Design review of a minibinder against 2-C-methyl-D-erythritol 2,4-cyclodiphosphate synthase

A phenylalanine, set between a proline and a glutamate in a surface loop, marks this site on 2-C-methyl-D-erythritol 2,4-cyclodiphosphate synthase from Aromatoleum aromaticum. The site also takes in several loop arginines and a helical stretch bearing prolines and a histidine. The binder is a helical protein of 66 residues. All structures here are computed, and every effect on binding is a prediction drawn from them rather than a measurement.

Target sequence: MKAPFRIGQGFDVHALVPGRALIVGGVHIPFERGLLGHSDADVLLHALTDALLGAAGLGDIGRLFPDTDAAHAGADSRVLLREAFAAVRAAGFGVVNVDATVICRAPRILPHAPAMVANIAADLGIDAAAVNIKGKTTEKLGFTGRGEGIAAQVVALLMRHGDET

Starting binder sequence: ETPYERLARLNPNDPEAQGVYEYYLREYEFFRRAEARGIDALDAHDQFDRQIYPRLMRKYGAQYFQ

A model of the two together, with the target as the first chain:
Amino acid sequence: MKAPFRIGQGFDVHALVPGRALIVGGVHIPFERGLLGHSDADVLLHALTDALLGAAGLGDIGRLFPDTDAAHAGADSRVLLREAFAAVRAAGFGVVNVDATVICRAPRILPHAPAMVANIAADLGIDAAAVNIKGKTTEKLGFTGRGEGIAAQVVALLMRHGDET
Amino acid sequence: ETPYERLARLNPNDPEAQGVYEYYLREYEFFRRAEARGIDALDAHDQFDRQIYPRLMRKYGAQYFQ
Repeated sequence: MKAPFRIGQGFDVHALVPGRALIVGGVHIPFERGLLGHSDADVLLHALTDALLGAAGLGDIGRLFPDTDAAHAGADSRVLLREAFAAVRAAGFGVVNVDATVICRAPRILPHAPAMVANIAADLGIDAAAVNIKGKTTEKLGFTGRGEGIAAQVVALLMRHGDET
Repeated sequence: ETPYERLARLNPNDPEAQGVYEYYLREYEFFRRAEARGIDALDAHDQFDRQIYPRLMRKYGAQYFQ
């Protein structure tokens, strides 16, 4: 008997640097620094992508979208998320819920969370109520507290849809 | 048109939609001006939190600004 549920977890960190747009959860947040990376460096969507792939037993974002592949340079992380979710669906899973934490000193994340939730819910085909996003500041401690980077952690629950075709 | 502008336009009497839109506009204006004046990003953030954020919380409600 195969278990109907799978759990996955993702964690990602990107440096905050001048000269980049700040994109988190597919939302452009006004700020003077943005996240450094090969793609748009959306730390929340990368962690979510890892959680989905991990839950489905499909590896991680780096295996599916290698940094050495020029086709992904500057990529929109929502496109990468949708491609990863298509692989998860092909493996026979749907998403039950998502719980995310964004660890960020500046700027505030929570005012932007409704837009991020809408993006994620649309990309995964689930109700907005099944997506939760929290913000933490780490009390000015460590690299997140010094504003050197933003971290995200995501947990996702998948459900097997049987022999759906 | 930004998703914030669309939300506010389609929901003129919804304080959440209006609050999120004004928060975005105030944040955008404040950080652009701070950058033009050479203010460090973290100092600008602390100034926004002291000068602007409390007014938005009082105007629209604190629960979705925390």

Relative to the starting design, Leu42Glu is predicted to bind far worse. Leu42, on the binder's third helix, rests against target Arg105 and Gly147, and with glutamate there the binder has no reliable placement. An acid beside an arginine looks attractive, but this spot seems to need nonpolar surface, and burying a carboxylate carries the cost of stripping away its water.

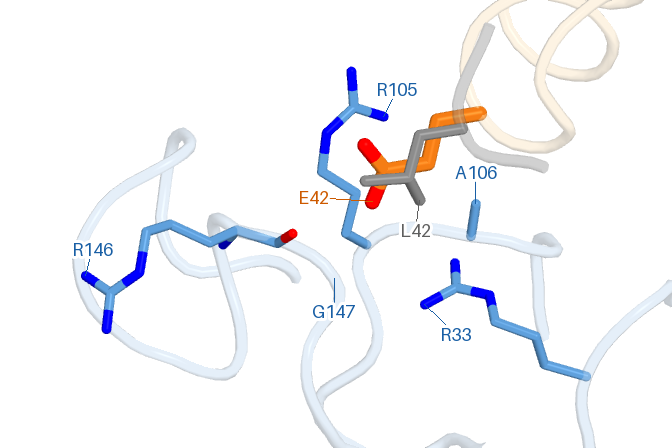
Leu42Glu is shown with the old side chain in gray, the new one in orange, and target Arg33, Arg105, Ala106, Arg146 and Gly147 in blue. Only one of the repeated predictions is pictured each time, with dashes for its possible hydrogen bonds; only those that persist from model to model count as bonds in the text.

Tyr53Glu, farther along the third helix, appears detrimental to predicted binding. The tyrosine lies against target Arg108. Glutamate could in principle pair with that arginine, but the modelled complex is too uncertain to show it. One possibility is that another acid sits poorly a turn away from binder Asp49, which already pairs with Arg108.

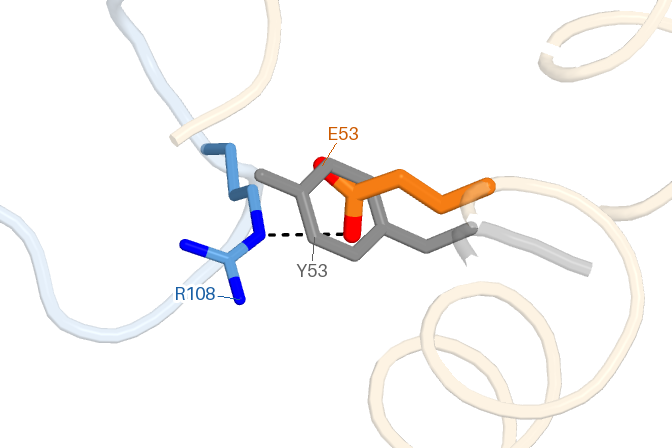
Tyr53Glu is shown with target Arg108.

The binder is next changed by Leu42Ala, and what follows for predicted binding is severe impairment. No trustworthy bound arrangement emerges. Alanine is nonpolar and suits a helix, but it is probably too short to replace leucine against target Arg105 and Gly147. Taken with the glutamate result, this suggests that the position needs hydrophobic bulk.

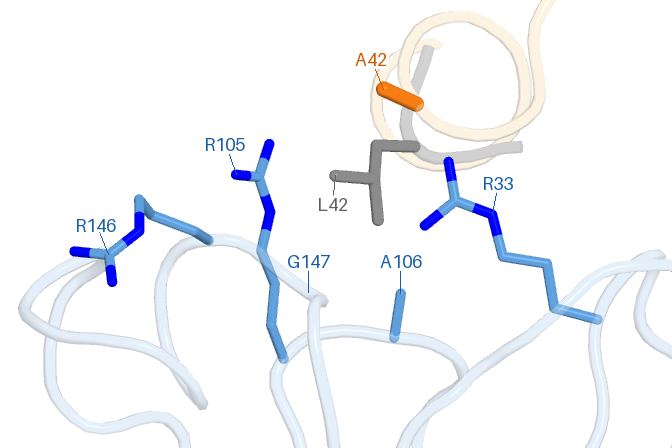
Leu42Ala is laid onto the earlier design's pose, with target Arg33, Arg105, Ala106, Arg146 and Gly147.

When Asp46Trp is applied, the hold on the target is expected to weaken greatly. Asp46, on the binder's third helix, forms a salt bridge with target Arg105. Tryptophan removes the charge and adds a large ring, and the candidate cannot be placed with confidence. This mutation alone cannot separate the cost of the lost bridge from that of the added bulk.

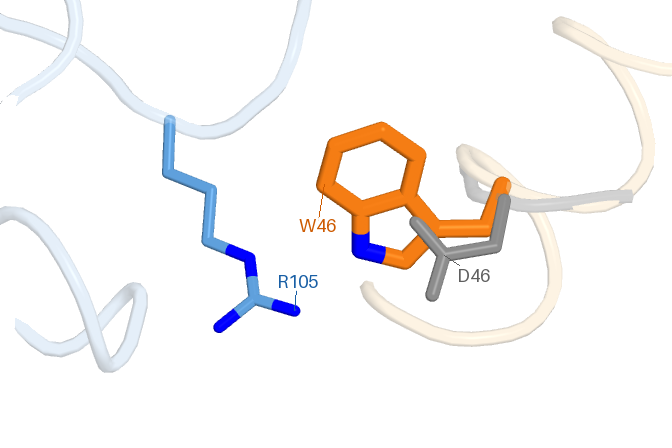
Asp46Trp is shown with target Arg105.

Asp49Gln pushes predicted binding downward. Binder Asp49 reaches from the third helix to form a salt bridge with target Arg108. Glutamine can still make hydrogen bonds but has no charge, and its placement on the target is uncertain. The likely lesson is that polarity alone does not replace an acid here. The starting design remains the best design so far.

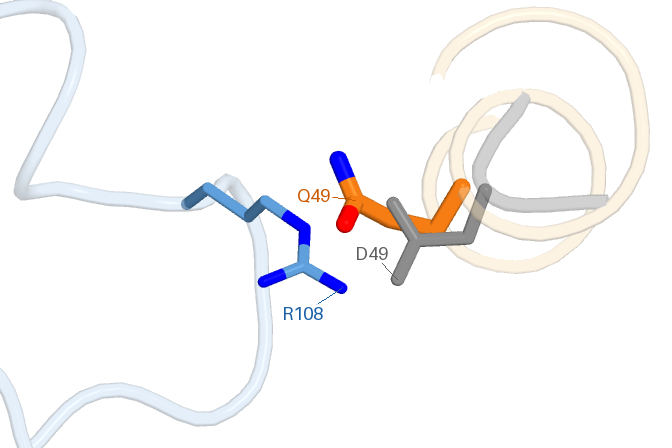
Asp49Gln is laid onto the earlier design's pose, with target Arg108.

Should the binder carry Leu42Phe, its affinity for the target is predicted to rise. Phenylalanine keeps the contacts with target Arg105 and Gly147 and also reaches target Phe31, Arg33 and Ala106. The broad ring seems to fill a recess between the loops that leucine only partly occupies. Elsewhere, binder Val20 comes against target Pro111, while binder Asp46 loses its salt bridge to target Arg105. That bridge therefore looks dispensable, at least in this setting, which hints that bulk contributes to the Asp46Trp result. Leu42Phe is carried forward.

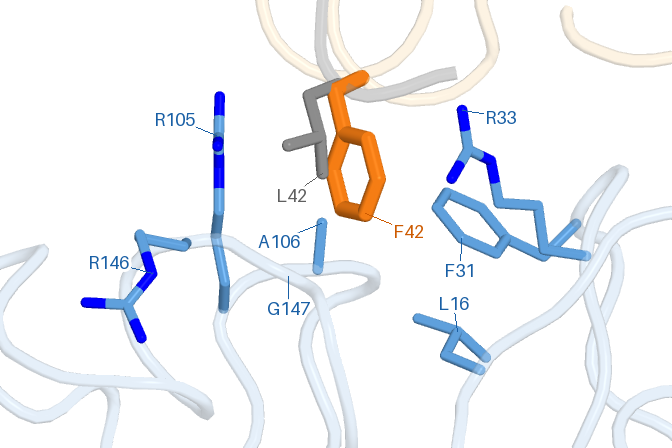
Leu42Phe is shown with target Leu16, Phe31, Arg33, Arg105, Ala106, Arg146 and Gly147.

Relative to the best design so far, Val20Tyr is predicted to bind worse. Either side chain at this second-helix position touches target Pro111 and Pro114, but with tyrosine, binder Leu7 and Glu16 both lose contact with Pro114. The larger ring may prop its neighbors away from the target helix. Val20 stays.

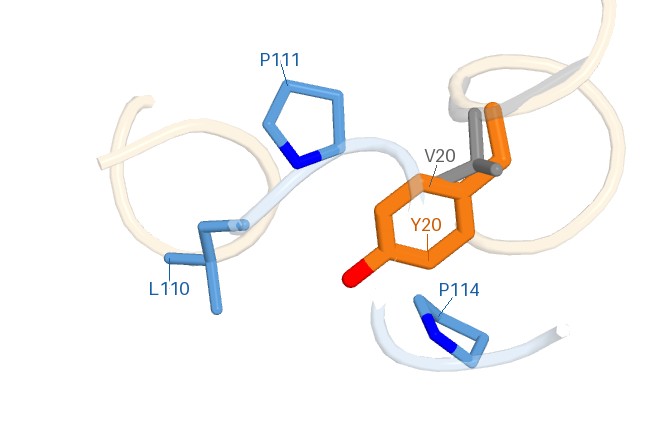
Val20Tyr is shown with target Leu110, Pro111 and Pro114.

Phe31His, on the binder's second helix, appears beneficial to predicted binding. Histidine sits against target Pro30 and Phe31 just as the binder's phenylalanine does, so the contacts do not explain the gain. A smaller, more polar ring that is still flat may be better suited to the neighborhood of target Glu32. Phe31His joins Leu42Phe in the best design so far.

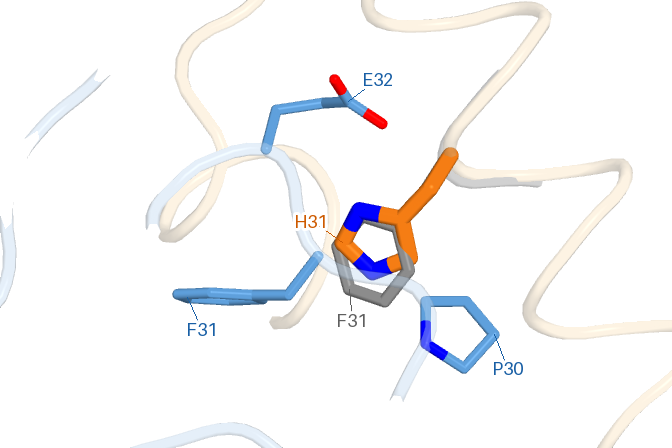
Binder Phe31His is shown with target Pro30, Phe31 and Glu32.

The binder's first helix is changed by Tyr4Trp, and the predicted result is impaired binding. Like tyrosine, tryptophan lies against target Val27, His112 and Ala115 and hydrogen bonds to His112. The contacts offer no explanation, though the larger ring may fit the same space less comfortably. Tyr4 is retained.

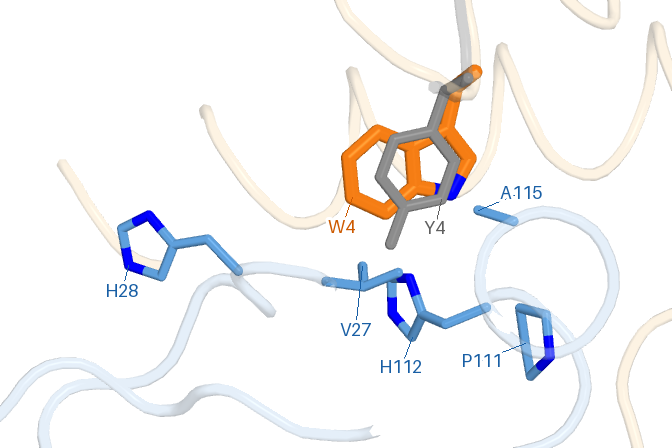
Tyr4Trp is shown with target Val27, His28, Pro111, His112 and Ala115.

When Glu16Tyr is applied to the second helix, binding is expected to weaken. Both side chains touch target Pro114. Aromatic rings often stack well on proline, but this one gains no new partner, and the cause of the decline is unclear. The binder keeps Glu16.

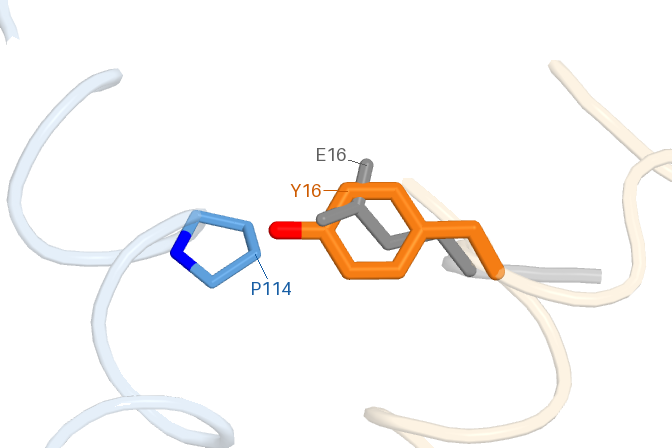
Glu16Tyr is shown with target Pro114.

Glu35Phe moves predicted binding essentially nowhere. Glu35, late in the binder's second helix, touches target Glu32 and brings like charges close together. Phenylalanine keeps the contact and removes the repulsion without a clear benefit, perhaps because water already screens the charges. The mutation is not kept.

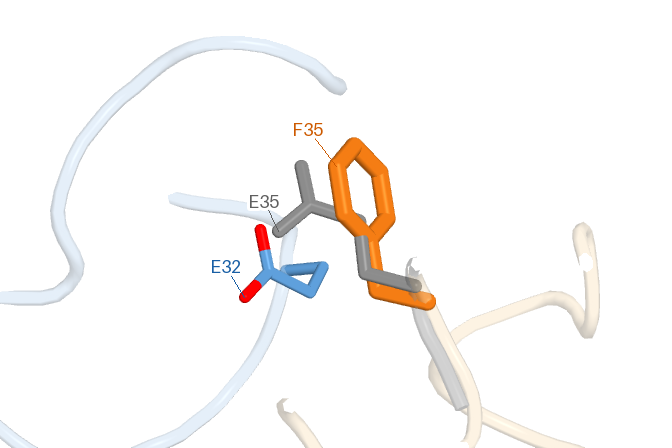
Glu35Phe is shown with target Glu32.

Should the binder carry Asp49Arg, its predicted affinity falls sharply. The acid that pairs with target Arg108 becomes a positive residue likely to repel it, and no dependable complex results. In the predictions, neutralizing this position is unfavorable and reversing its charge is more so, which points to the negative charge as the useful feature.

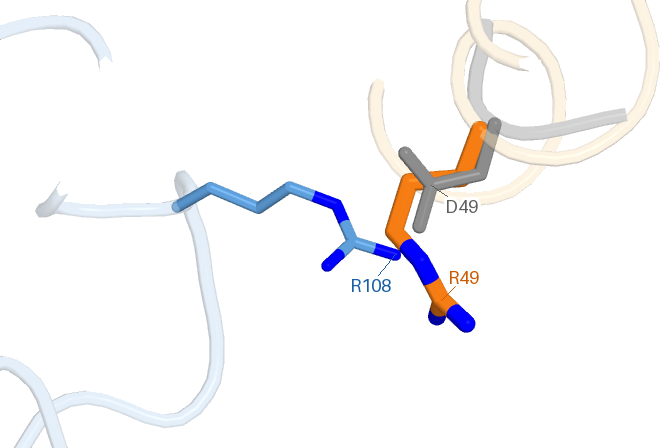
Asp49Arg is laid onto the earlier design's pose, with target Arg108.

Relative to the best design so far, Tyr23Ile is expected to bind far worse. Tyr23, on the binder's second helix, rests on target Pro111, whereas the isoleucine candidate finds no convincing position on the target. An aromatic face is a good partner for a proline ring, and a shorter, branched side chain presumably cannot supply the same reach or flat surface.

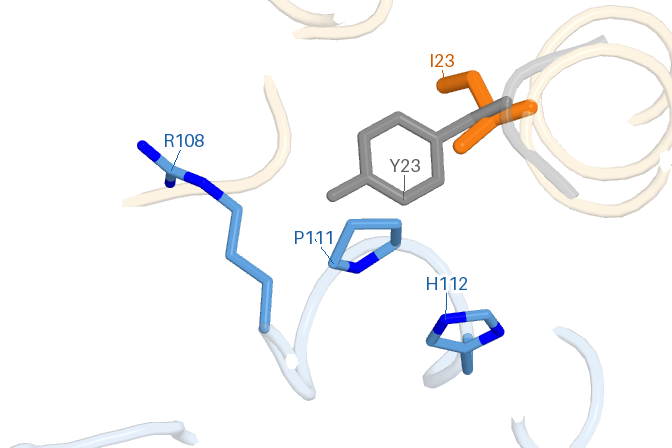
Tyr23Ile is shown with target Arg108, Pro111 and His112.

Glu35Arg appears inconsequential for predicted binding. Arginine maintains the contact with target Glu32 and turns the like-charge pairing into a salt bridge. Since acidic, aromatic and basic residues all fare about equally, this position probably contributes little, however appealing the new bridge looks. Glu35 remains.

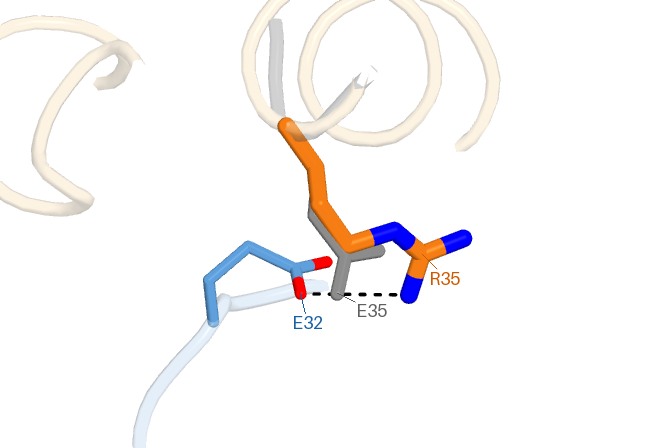
Glu35Arg is shown with target Glu32.

The binder is changed by Tyr53Val, and what follows for predicted binding is enhancement. In the best design so far, tyrosine lies against target Arg108 and hydrogen bonds to it. Valine only grazes that arginine, but the backbone of binder Phe65 gains a hydrogen bond to it. A small, neutral side chain may leave room for the binder's terminal loop to engage Arg108, without the extra charge that glutamate brings. Tyr53Val is carried forward with Phe31His and Leu42Phe.

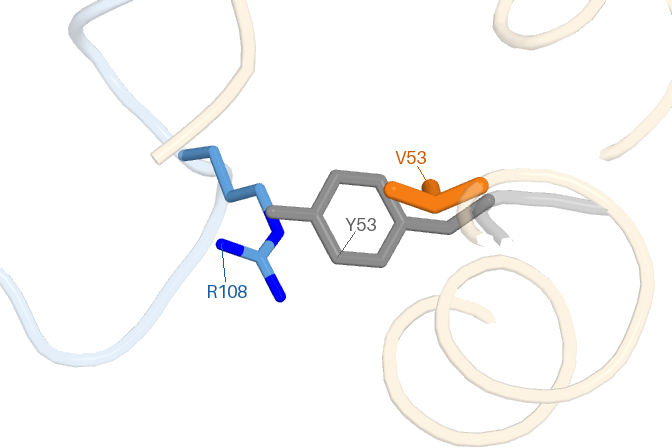
Tyr53Val is shown with target Arg108.

When Ile39Lys is applied, binding is expected to weaken severely. Ile39 lies in the loop between the binder's second and third helices and only brushes target Glu32, yet the lysine candidate has no well-defined bound position. So light a contact does not account for the loss. Isoleucine may instead support the turn that positions binder Asp40, Ala41 and Phe42, and it is left in place.

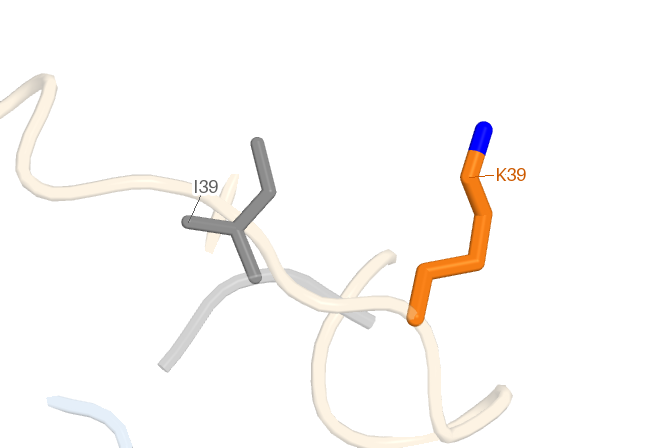
Ile39Lys is laid onto the earlier design's pose, with no target residue close enough to be drawn.

His31Ile pushes predicted binding steeply downward. In the best design so far, binder His31 lies against target Pro30, Phe31 and Glu32 and now also hydrogen bonds to Glu32. Isoleucine loses Pro30 and the hydrogen bond, and only skims target Phe31 and Glu32. Binder His45 gains contact with target Phe31, while the charge of binder Glu35 comes close to that of target Glu32. Both histidine and phenylalanine reach Pro30, so a flat ring seems to matter here. The mutation is not kept.

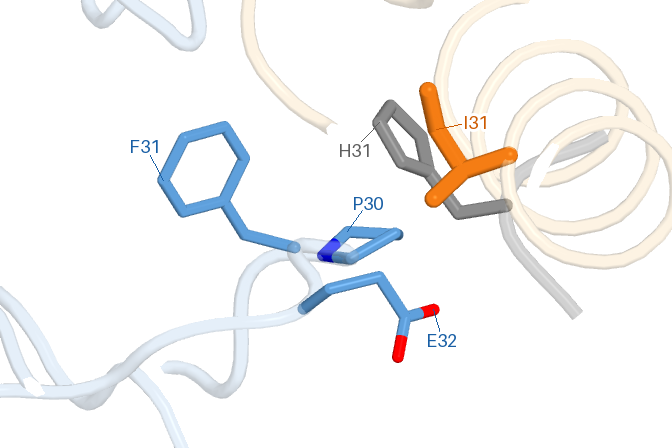
His31Ile is shown with target Pro30, Phe31 and Glu32.

The best design overall combines Phe31His, Leu42Phe and Tyr53Val. It is predicted to bind far better than the starting design, and its interface is modelled with confidence.

Final binder sequence: ETPYERLARLNPNDPEAQGVYEYYLREYEFHRRAEARGIDAFDAHDQFDRQIVPRLMRKYGAQYFQ

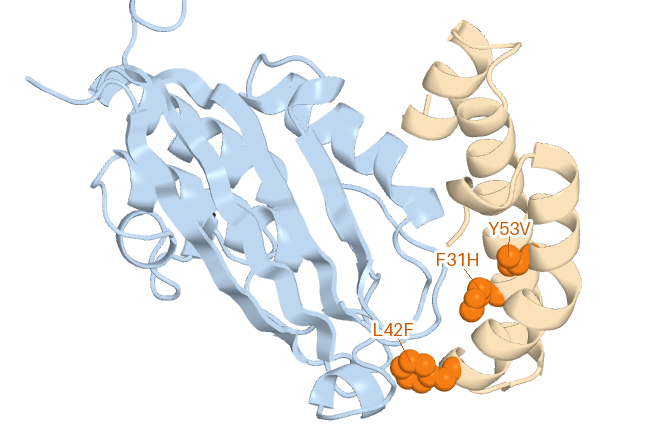
The final complex is shown with the target in pale blue, the binder in pale orange, and the side chains from Phe31His, Leu42Phe and Tyr53Val as orange spheres.

The predictions favor a binder that meets this target with well-fitted rings. Phenylalanine is the best residue tried at binder position 42, where it spans target Phe31, Arg33, Arg105, Ala106 and Gly147. Histidine is preferred at position 31, against target Pro30, Phe31 and Glu32. Tyrosine is preferred at position 23, on target Pro111, and at position 4, beside target His112. Around target Pro114, a compact binder Val20 lets Leu7 and Glu16 share the surface. Binder Tyr24, Glu27 and Tyr28 cover target Pro30, and binder Asp40 pairs with target Arg33, though no candidate tests these positions.

At target Arg108, the predictions favor an acid at binder position 49, a small neutral residue at 53 and access for the backbone of Phe65. They disfavor shrinking or charging position 42, neutralizing or reversing the charge at 49, adding an acid at 53, replacing the rings at 23 or 31 with isoleucine, and putting lysine at 39. Larger aromatics at 4, 16, 20 and 46 are also predicted to cost affinity, while position 35 tolerates every side chain tried.